# A nanobody against CyaY, mutation by mutation

The target is CyaY from Alteromonadales, a bacterial relative of frataxin involved in iron-sulfur cluster assembly. The nanobody's site spans part of its β-sheet, nearby loops and one face of a helix.

Target sequence: MALDHSQYHQLADAVLDHITATIDDADLDLDYEQAGNVLELECADDSQIIINKQEAMNQIWVATKFGGFHFSYEEGEWKDDRSGVELYGFLAEAITKQGGEVIRF

Starting nanobody: QLQLVESGGGLVQPGGSLRLSCEASGFTVSDYAMYWYRQAPGKQRELVAFIFVLGTTKYADSVKGRFTISRDNAKNTVYLQMNSLRPEDTAIYYCAKDDTVDGSDTLYWGKGTPVTVSS

Predicted complex (target, then binder):
């Protein structure tokens, strides 16, 4: 299913907003900086998780120490196009492994 | 010097079981997304199973309930337990590691281990 420009940004921005709101509410040792289409999470060990809106592909791309993932919106969920893993469950696991913080989205 | 060595393939009758092993060297299997793929003759490689760093797994619909991916971190090995095998499972099975570097979206592949399911 192809999203138009407005639909994509509404859905993708909601993801980035949810991530930052969850970090703020949980008072985690996890910093973030957002500039345009890029949300950068900084773990306590100074390593990063990079979350990048990729409008040309209607995807959200996530780079971690453990691999790169490309999420597409499918029937209410964001799923990685290779593994099928759901974005929020994946991100929680990556943040825990990389930064040691337990987070629930 | 990354290396993935698959083993455990062979000839088995329908309904039988096999356990595939993928022994890794040059990296720690629990620090990367790890995959099993398969390629039947004349077909594209397809995902079979996925395991992430703290144990989340995903499976292709065609193998759910029959196959289990797991790992043994002490042996740095990923396994694929294949039960209730069918002729349609005949393929070369490949272990793969997420090898994303500098933004590239690539996998590092093992050499493969053949599995034949035949009466």
């Amino acid at each position: 299913m192809a999203l138009d420009h407005s639909q994509y940004h509404q859905l993708a921005d909601a993801v980035l907003d949810h991530i930052t709101a969850t970090i703020d509410d949980a008072d985690l040792d996890l910093d973030y900086e957002q500039a345009g289409n890029v949300l950068e999470l900084e773990c306590a060990d100074d390593s990063q998780i990079i979350i990048n809106k990729q409008e040309a592909m209607n995807q959200i791309w996530v780079a971690t120490k453990f691999g790169g993932f490309h999420f597409s919106y499918e029937e209410g969920e964001w799923k990685d196009d290779r593994s099928g893993v759901e974005l929020y469950g994946f991100l929680a696991e990556a943040i825990t492994k990389q930064g040691g913080e337990v987070i629930r989205f | 010097q990354l290396q993935l060595v698959e083993s455990g393939g062979g000839l088995v009758q329908p309904g039988g079981s096999l356990r595939l092993s993928c022994e890794a060297s040059g990296f720690t299997v629990s620090d990367y997304a790890m995959y099993w793929y398969r390629q039947a003759p004349g077909k594209q490689r397809e995902l079979v199973a996925f395991i992430f760093v703290l144990g989340t797994t995903k499976y292709a619909d065609s193998v759910k309930g029959r196959f289990t991916i797991s790992r043994d971190n002490a042996k740095n090995t990923v396994y694929l337990q294949m039960n209730s095998l069918r002729p349609e499972d005949t393929a070369i099975y490949y272990c793969a590691k997420d090898d994303t570097v500098d933004g590239s979206d690539t996998l590092y592949w093992g050499k493969g281990t053949p599995v034949t399911v035949s009466s």

Nothing here is measured: the structures and the effects on binding are all computed. Numbering is sequential along each chain and follows no antibody scheme.

In the starting model, CDR1 meets target Phe66 and Lys97. CDR2 covers target Phe66, Phe69 and Val85 and hydrogen-bonds to Glu93 on the helix, while CDR3 runs past target Gly67, Gly68, His70 and Arg82. Each mutant is made from, and compared with, the incumbent, meaning the best design so far.

## CDR3 and its neighbors

The first mutant combines Asp102→Gly and Gly103→Phe in CDR3, where neither original residue makes a lasting contact with CyaY. Predicted binding is improved, and this becomes the incumbent. Phe103 lies against target Ile50, Asn52, Trp61, Val62 and Ala63, and its backbone hydrogen-bonds to His70. Gly102 only grazes the target, and binder Thr100 loses its bond to target Gly68. The new foothold on the sheet probably explains the gain, though this mutant alone cannot separate the two mutations.

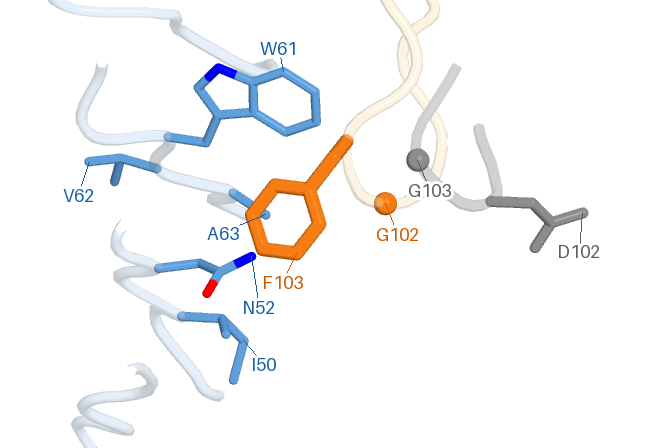
Gly103→Phe and Asp102→Gly, with old side chains in gray, new in orange, and target Ile50, Asn52, Trp61, Val62 and Ala63 in blue. Each close-up shows one of several predicted models, with close polar atoms joined by dashes; only those that persist from model to model count as bonds in the text.

Thr100→Ser removes a methyl group from a CDR3 residue resting on target Gly67 and Gly68. The mutation is computed to be favorable and is carried forward. Ser100 merely brushes those glycines, and binder Asp105 no longer sits close to the like-charged target Asp81. A smaller residue may let the loop settle with less repulsion.

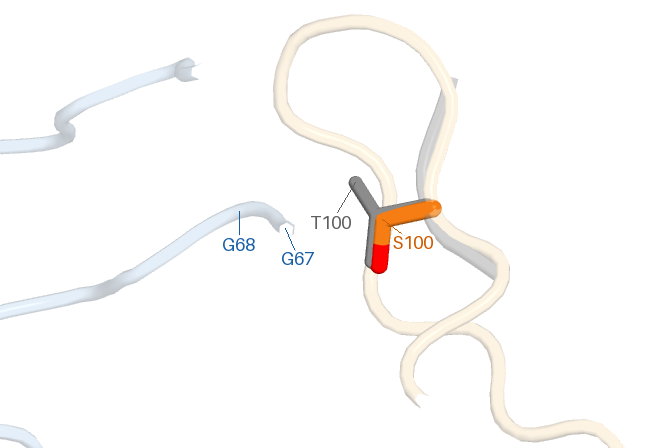
Thr100→Ser beside target Gly67 and Gly68.

Tyr32→Ser and Leu107→Ile alter a CDR1 ring lying on target Phe66 and a CDR3 side chain against target Arg82. Predicted binding is essentially unchanged, so the incumbent stays. Ser32 hardly reaches Phe66, while Ile107 still meets Arg82. Binder Asp105 loses its backbone bond to Arg82, but binder Asp98 gains a bond to target Gly68, so the changes may offset one another.

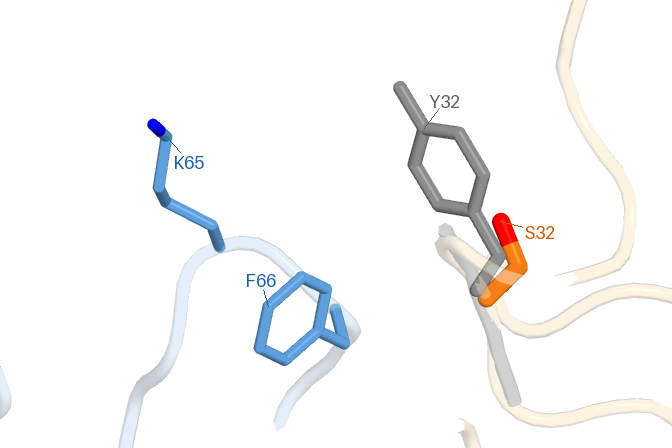
Tyr32→Ser near target Lys65 and Phe66.

Phe103→Gly removes the ring covering target Ile50, Asn52 and Trp61 through Ala63. Computed binding goes down sharply, and the mutant is dropped. Gly103 keeps no stable contact, not even the backbone bond to target His70, and binder Tyr37 loses a hydrogen bond to target Arg82. This isolates position 103, whose side chain apparently both covers the sheet and holds the backbone in place.

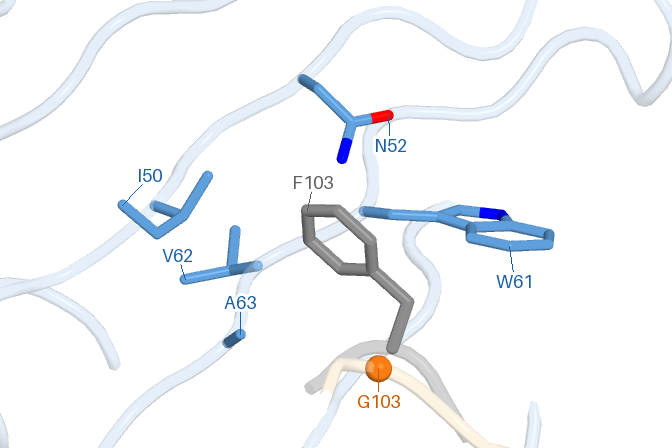
Phe103→Gly over target Ile50, Asn52, Trp61, Val62 and Ala63.

Leu107→Trp enlarges the residue leaning on target Arg82. It comes out behind in the prediction and is not kept. Trp107 still contacts Arg82, but despite some gains elsewhere, binder Tyr37 loses its bond to that arginine, and binder Phe103 loses target Ile50 and the His70 bond. The bulky indole probably displaces CDR3 in a way isoleucine does not.

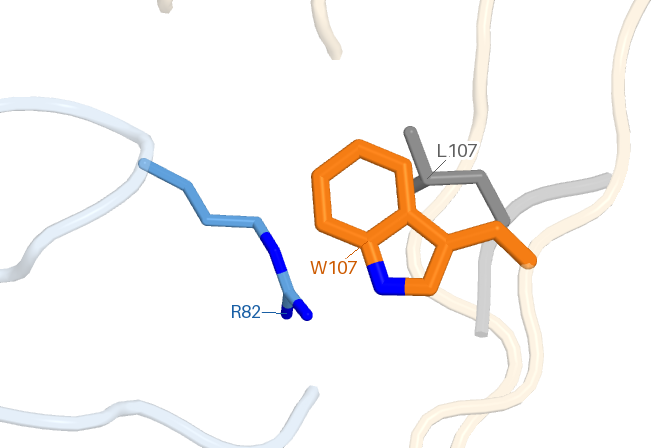
Leu107→Trp beside target Arg82.

## CDR2, from the loop to the helix

Lys58→Asn changes a CDR2 residue lying along target Gly84 and Val85, and comes with Asp99→Glu at a CDR3 position without steady contact. The pair is computed to be unfavorable and is set aside. Asn58 hydrogen-bonds to the backbone of target Ser83 and keeps Gly84 but gives up Val85, while Glu99 stays unengaged. Binder Tyr32 also leaves target Phe66. Lost packing may outweigh the new polar contacts, but either mutation could be responsible.

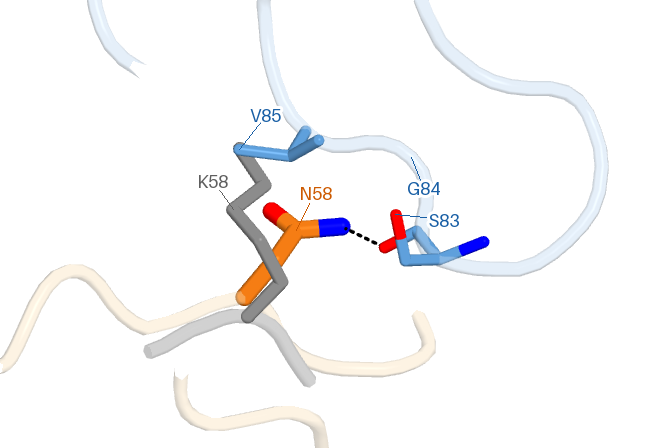
Lys58→Asn alongside target Ser83, Gly84 and Val85.

Val53→Arg replaces a compact CDR2 residue that sits among target Phe66, Glu93 and Lys97 and bonds to Glu93 through its backbone. Predicted binding is greatly reduced, and valine stays. The mutant cannot be placed reliably on CyaY, so there are no new contacts to read. A long cation may be too large here, and poorly suited beside Lys97.

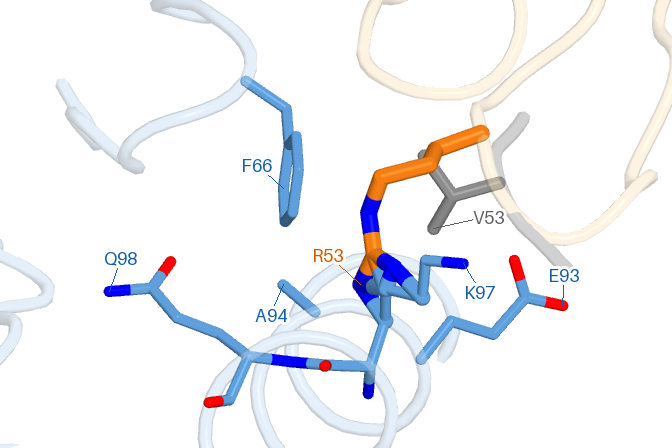
Val53→Arg with target Phe66, Glu93, Ala94, Lys97 and Gln98.

## Around target Arg82 and Phe69

Asp105→Arg reverses the charge of a CDR3 residue that touches target His70 and holds Arg82 by a salt bridge and a backbone hydrogen bond. Computed binding goes up, making this the incumbent. Arg105 stretches along target Gly68, Phe69, His70 and Arg82, bonds to the Gly68 backbone, and forms salt bridges with Asp80 and Asp81. Binder Asp98 also gains a bond to Gly68. The longer reach and new polar partners seem to outweigh having Arg82's positive charge nearby.

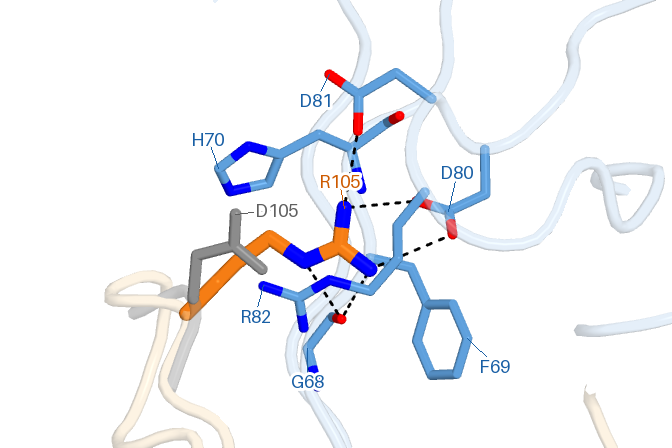
Asp105→Arg among target Gly68, Phe69, His70, Asp80, Asp81 and Arg82.

Arg105→Ala truncates that side chain, while Phe52→Val removes a CDR2 ring nestled among target Phe66, Phe69, Phe90, Glu93 and Ala94. The mutant comes out far behind in the prediction and is discarded. No dependable bound arrangement emerges. Both mutations plausibly remove substantial packing, and their shares of the loss cannot be separated.

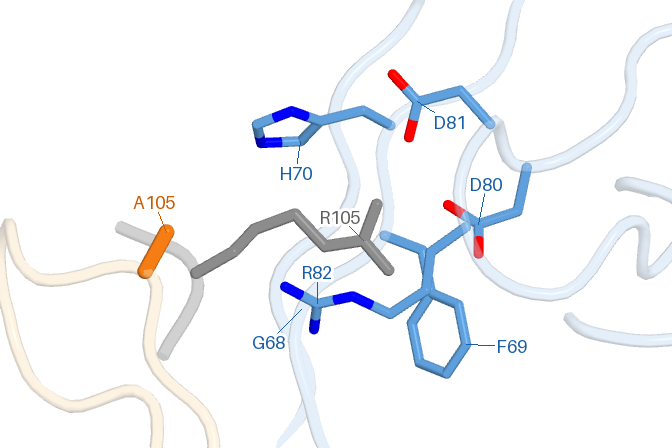
Arg105→Ala laid onto the earlier design's pose, with target Gly68 through His70 and Asp80 through Arg82.

Tyr35→Gln and Asp98→His change a CDR1 contact with target Arg82 and a CDR3 residue that touches target Gly67 and bonds to Gly68. Together they are computed to be strongly unfavorable, and neither is kept. Gln35 scarcely reaches Arg82, whereas His98 retains the Gly68 bond and extends to Phe69. CDR1 loosens more widely: Ser30 loses a bond to target Lys97, and Tyr32 and Ala33 lose their packing and backbone pairing with target Phe66. That loosening may be the cost, whichever mutation causes it.

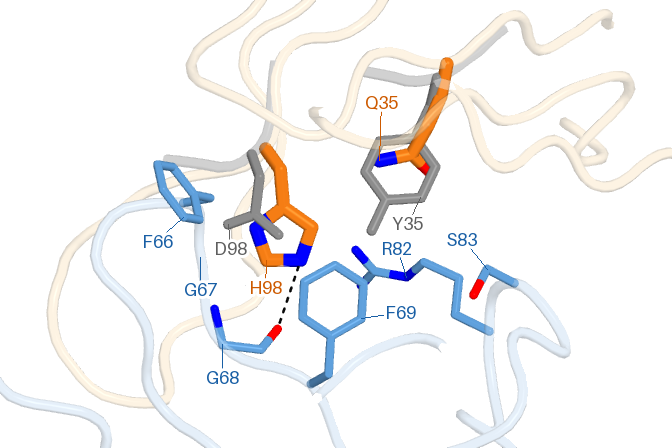
Asp98→His and Tyr35→Gln with target Phe66 through Phe69, Arg82 and Ser83.

## CDR2 and the hydrophobic patch

Phe50→Asn puts a small amide in place of a ring that contacts target Phe69, Ser83 and Val85. Computed binding falls steeply, so Phe50 remains. The model finds no convincing placement for this mutant. Presumably asparagine is too short and polar to cover this largely nonpolar surface.

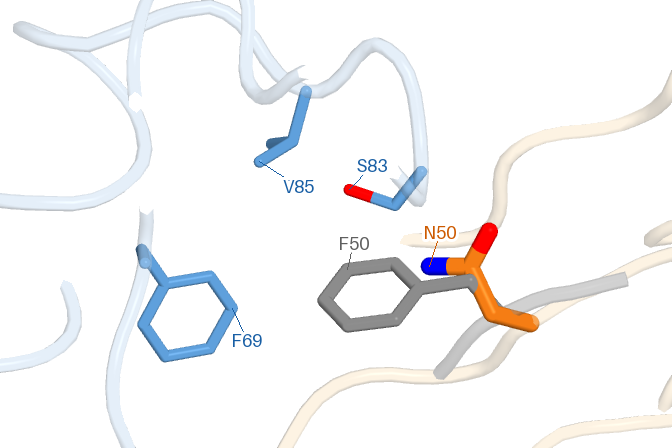
Phe50→Asn with target Phe69, Ser83 and Val85.

Val53→His introduces a ring where valine fits against target Phe66 and Lys97. Predicted binding is much reduced, and the incumbent holds. His53 contacts target Glu93 and Lys97 and bonds to the Glu93 backbone, but leaves Phe66. Binder Phe52 and Ala33 also lose their hold on Phe66, suggesting that a larger residue here unseats its neighbors.

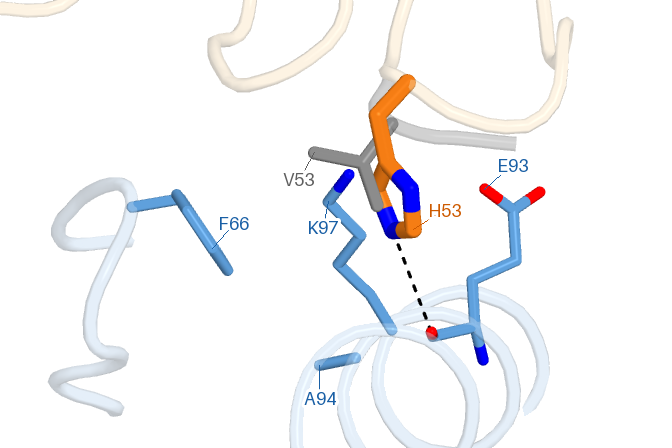
Val53→His among target Phe66, Glu93, Ala94 and Lys97.

## CDR3 along the sheet

Phe103→Thr puts a small, branched residue where the ring spans target Ile50, Asn52 and Trp61 through Ala63. The prediction puts it about level with the incumbent, which is retained. Thr103 gives up Ile50 and Asn52 but keeps Trp61, Val62, Ala63 and the backbone bond to target His70. Set beside the glycine result, this suggests that the retained contacts matter most and that an aromatic ring is optional.

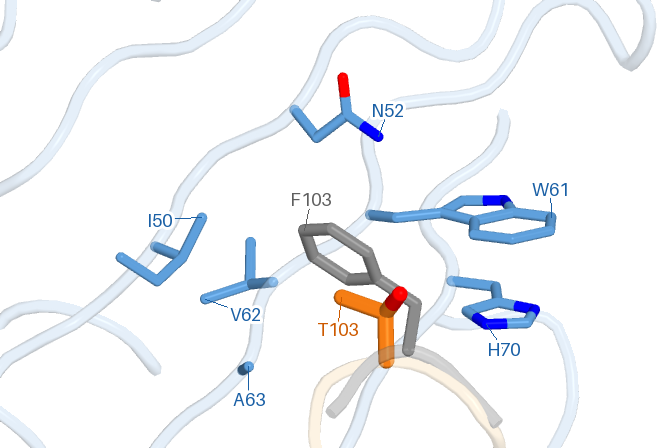
Phe103→Thr over target Ile50, Asn52, Trp61 through Ala63, and His70.

Gly102→Tyr adds a large side chain where glycine just skims target Ala63 and Gly68. Computed binding hardly moves, and glycine stays. Tyr102 reaches target Ile50, while binder Ser30 loses its bond to target Lys97. As at position 103, covering Ile50 seems to add little in itself.

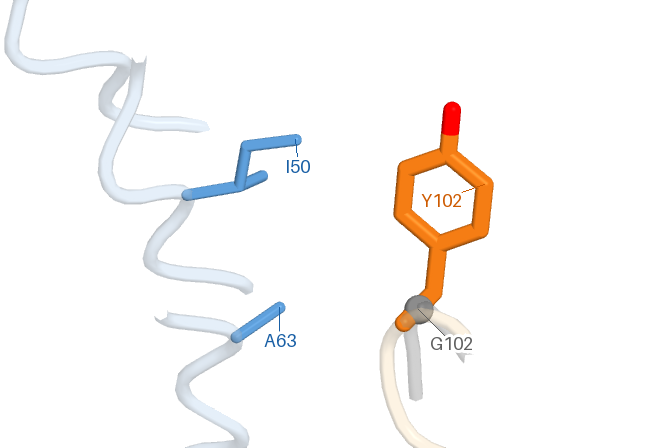
Gly102→Tyr near target Ile50 and Ala63.

Asp98→Thr removes the charge from the residue that touches target Gly67 and bonds to the Gly68 backbone. The mutation is computed to be roughly neutral and is not adopted. Thr98 makes only glancing contacts and loses the bond, while binder Ala33 gains target Phe69 and binder Arg105 gains a backbone bond to target Arg82. Asp98's contacts appear to be replaceable.

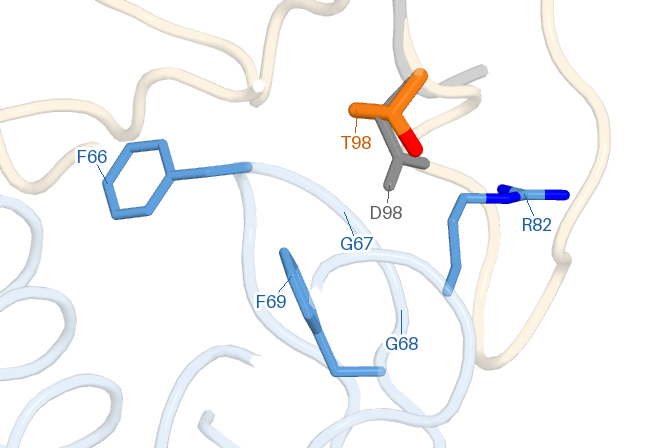
Asp98→Thr beside target Phe66 through Phe69 and Arg82.

## Target Phe66, Phe69 and the charged loop

Phe50→Met and Val53→Gly change two CDR2 residues, the first lying on target Phe69, Ser83 and Val85, the second on Phe66 and Lys97. Predicted binding drops a long way, and both are rejected. Met50 keeps the same partners, but Gly53 makes only faint contact. Binder Phe52 loses target Phe69 and Ala94, and binder Asp31 loses its salt bridge to Lys97. The gap left by valine is a plausible cause, although methionine may contribute.

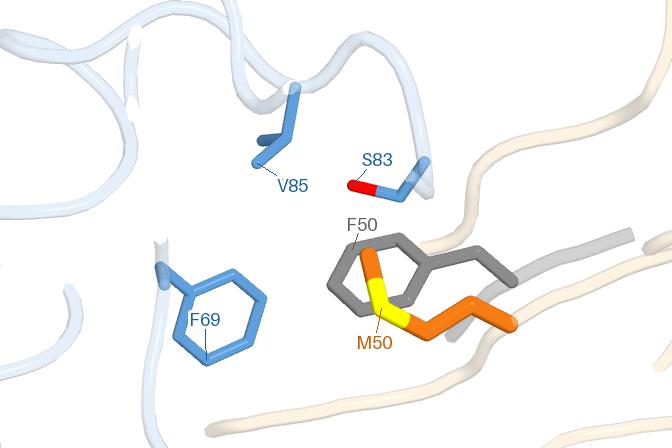
Phe50→Met against target Phe69, Ser83 and Val85.

Val53→Tyr places a large aromatic at valine's contact with target Phe66 and Lys97. This mutant ends up far behind in the prediction, leaving the incumbent in place. Tyr53 hydrogen-bonds to target Thr64 and touches Phe66, Ala94 and Lys97. However, binder Ala33 and Phe52 lose their interactions with Phe66, and binder Phe50 leaves target Phe69. As with histidine, the ring seems to make its own contacts at its neighbors' expense.

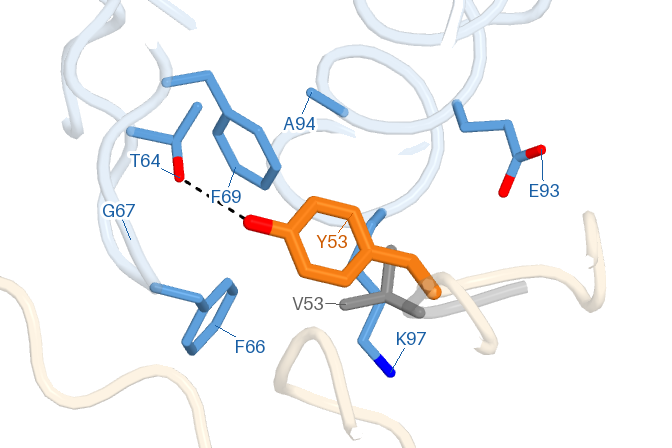
Val53→Tyr with target Thr64, Phe66, Phe69, Glu93, Ala94 and Lys97.

Arg105→Tyr replaces the CDR3 residue that runs along target Gly68 through His70 and pairs with Asp80 and Asp81. Predicted binding is about unchanged, so arginine stays. Tyr105 covers much the same surface and hydrogen-bonds to target Asp80 and the backbones of Asp81 and Arg82. Binder Tyr35 and Asp98 also gain polar contacts with Arg82. Reach and hydrogen bonding can apparently stand in for the positive charge.

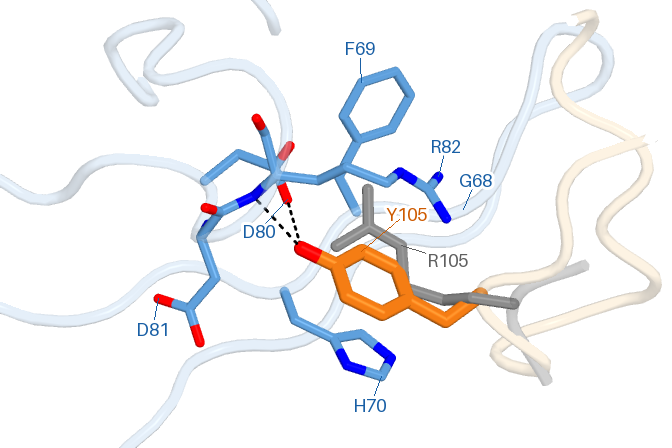
Arg105→Tyr among target Gly68, Phe69, His70, Asp80, Asp81 and Arg82.

## The whole interface

The best design carries Thr100→Ser, Asp102→Gly, Gly103→Phe and Asp105→Arg, all in CDR3. Its predicted binding is greatly improved over the start, and its interface is modelled with confidence.

Final nanobody: QLQLVESGGGLVQPGGSLRLSCEASGFTVSDYAMYWYRQAPGKQRELVAFIFVLGTTKYADSVKGRFTISRDNAKNTVYLQMNSLRPEDTAIYYCAKDDSVGFSRTLYWGKGTPVTVSS

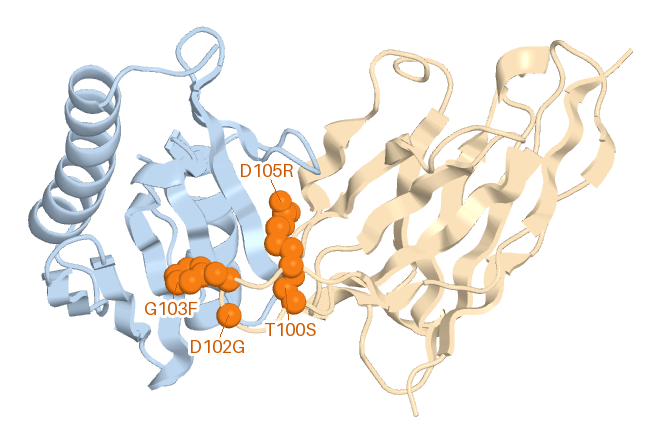
The final complex, with CyaY in pale blue, the nanobody in pale orange, and side chains that differ from the start as orange spheres.

The predictions favor a binder whose CDR2 fits closely against target Phe66, Phe69 and the helix. That means a large nonpolar residue at 50, a compact valine at 53 and probably the ring at 52, which is changed only in a double mutant. The best model also retains CDR2's hydrogen bonds to target Glu93 and the backbone pairing of binder Ala33 with Phe66.

In CDR3, they favor a side chain at 103 that covers target Trp61 through Ala63 while its backbone bonds to His70; phenylalanine and threonine both serve. Position 105 does best with a long hydrogen-bond donor, arginine or tyrosine, reaching target Asp80 and Asp81. Serine is preferred to threonine at 100, and positions 32, 98 and 102 allow some variation.

The predictions argue against bulky residues at 53, a small polar residue at 50, glycine at 103 and tryptophan at 107. On this surface, they also discourage new contacts that come at the price of the binder's shared grip on Phe66.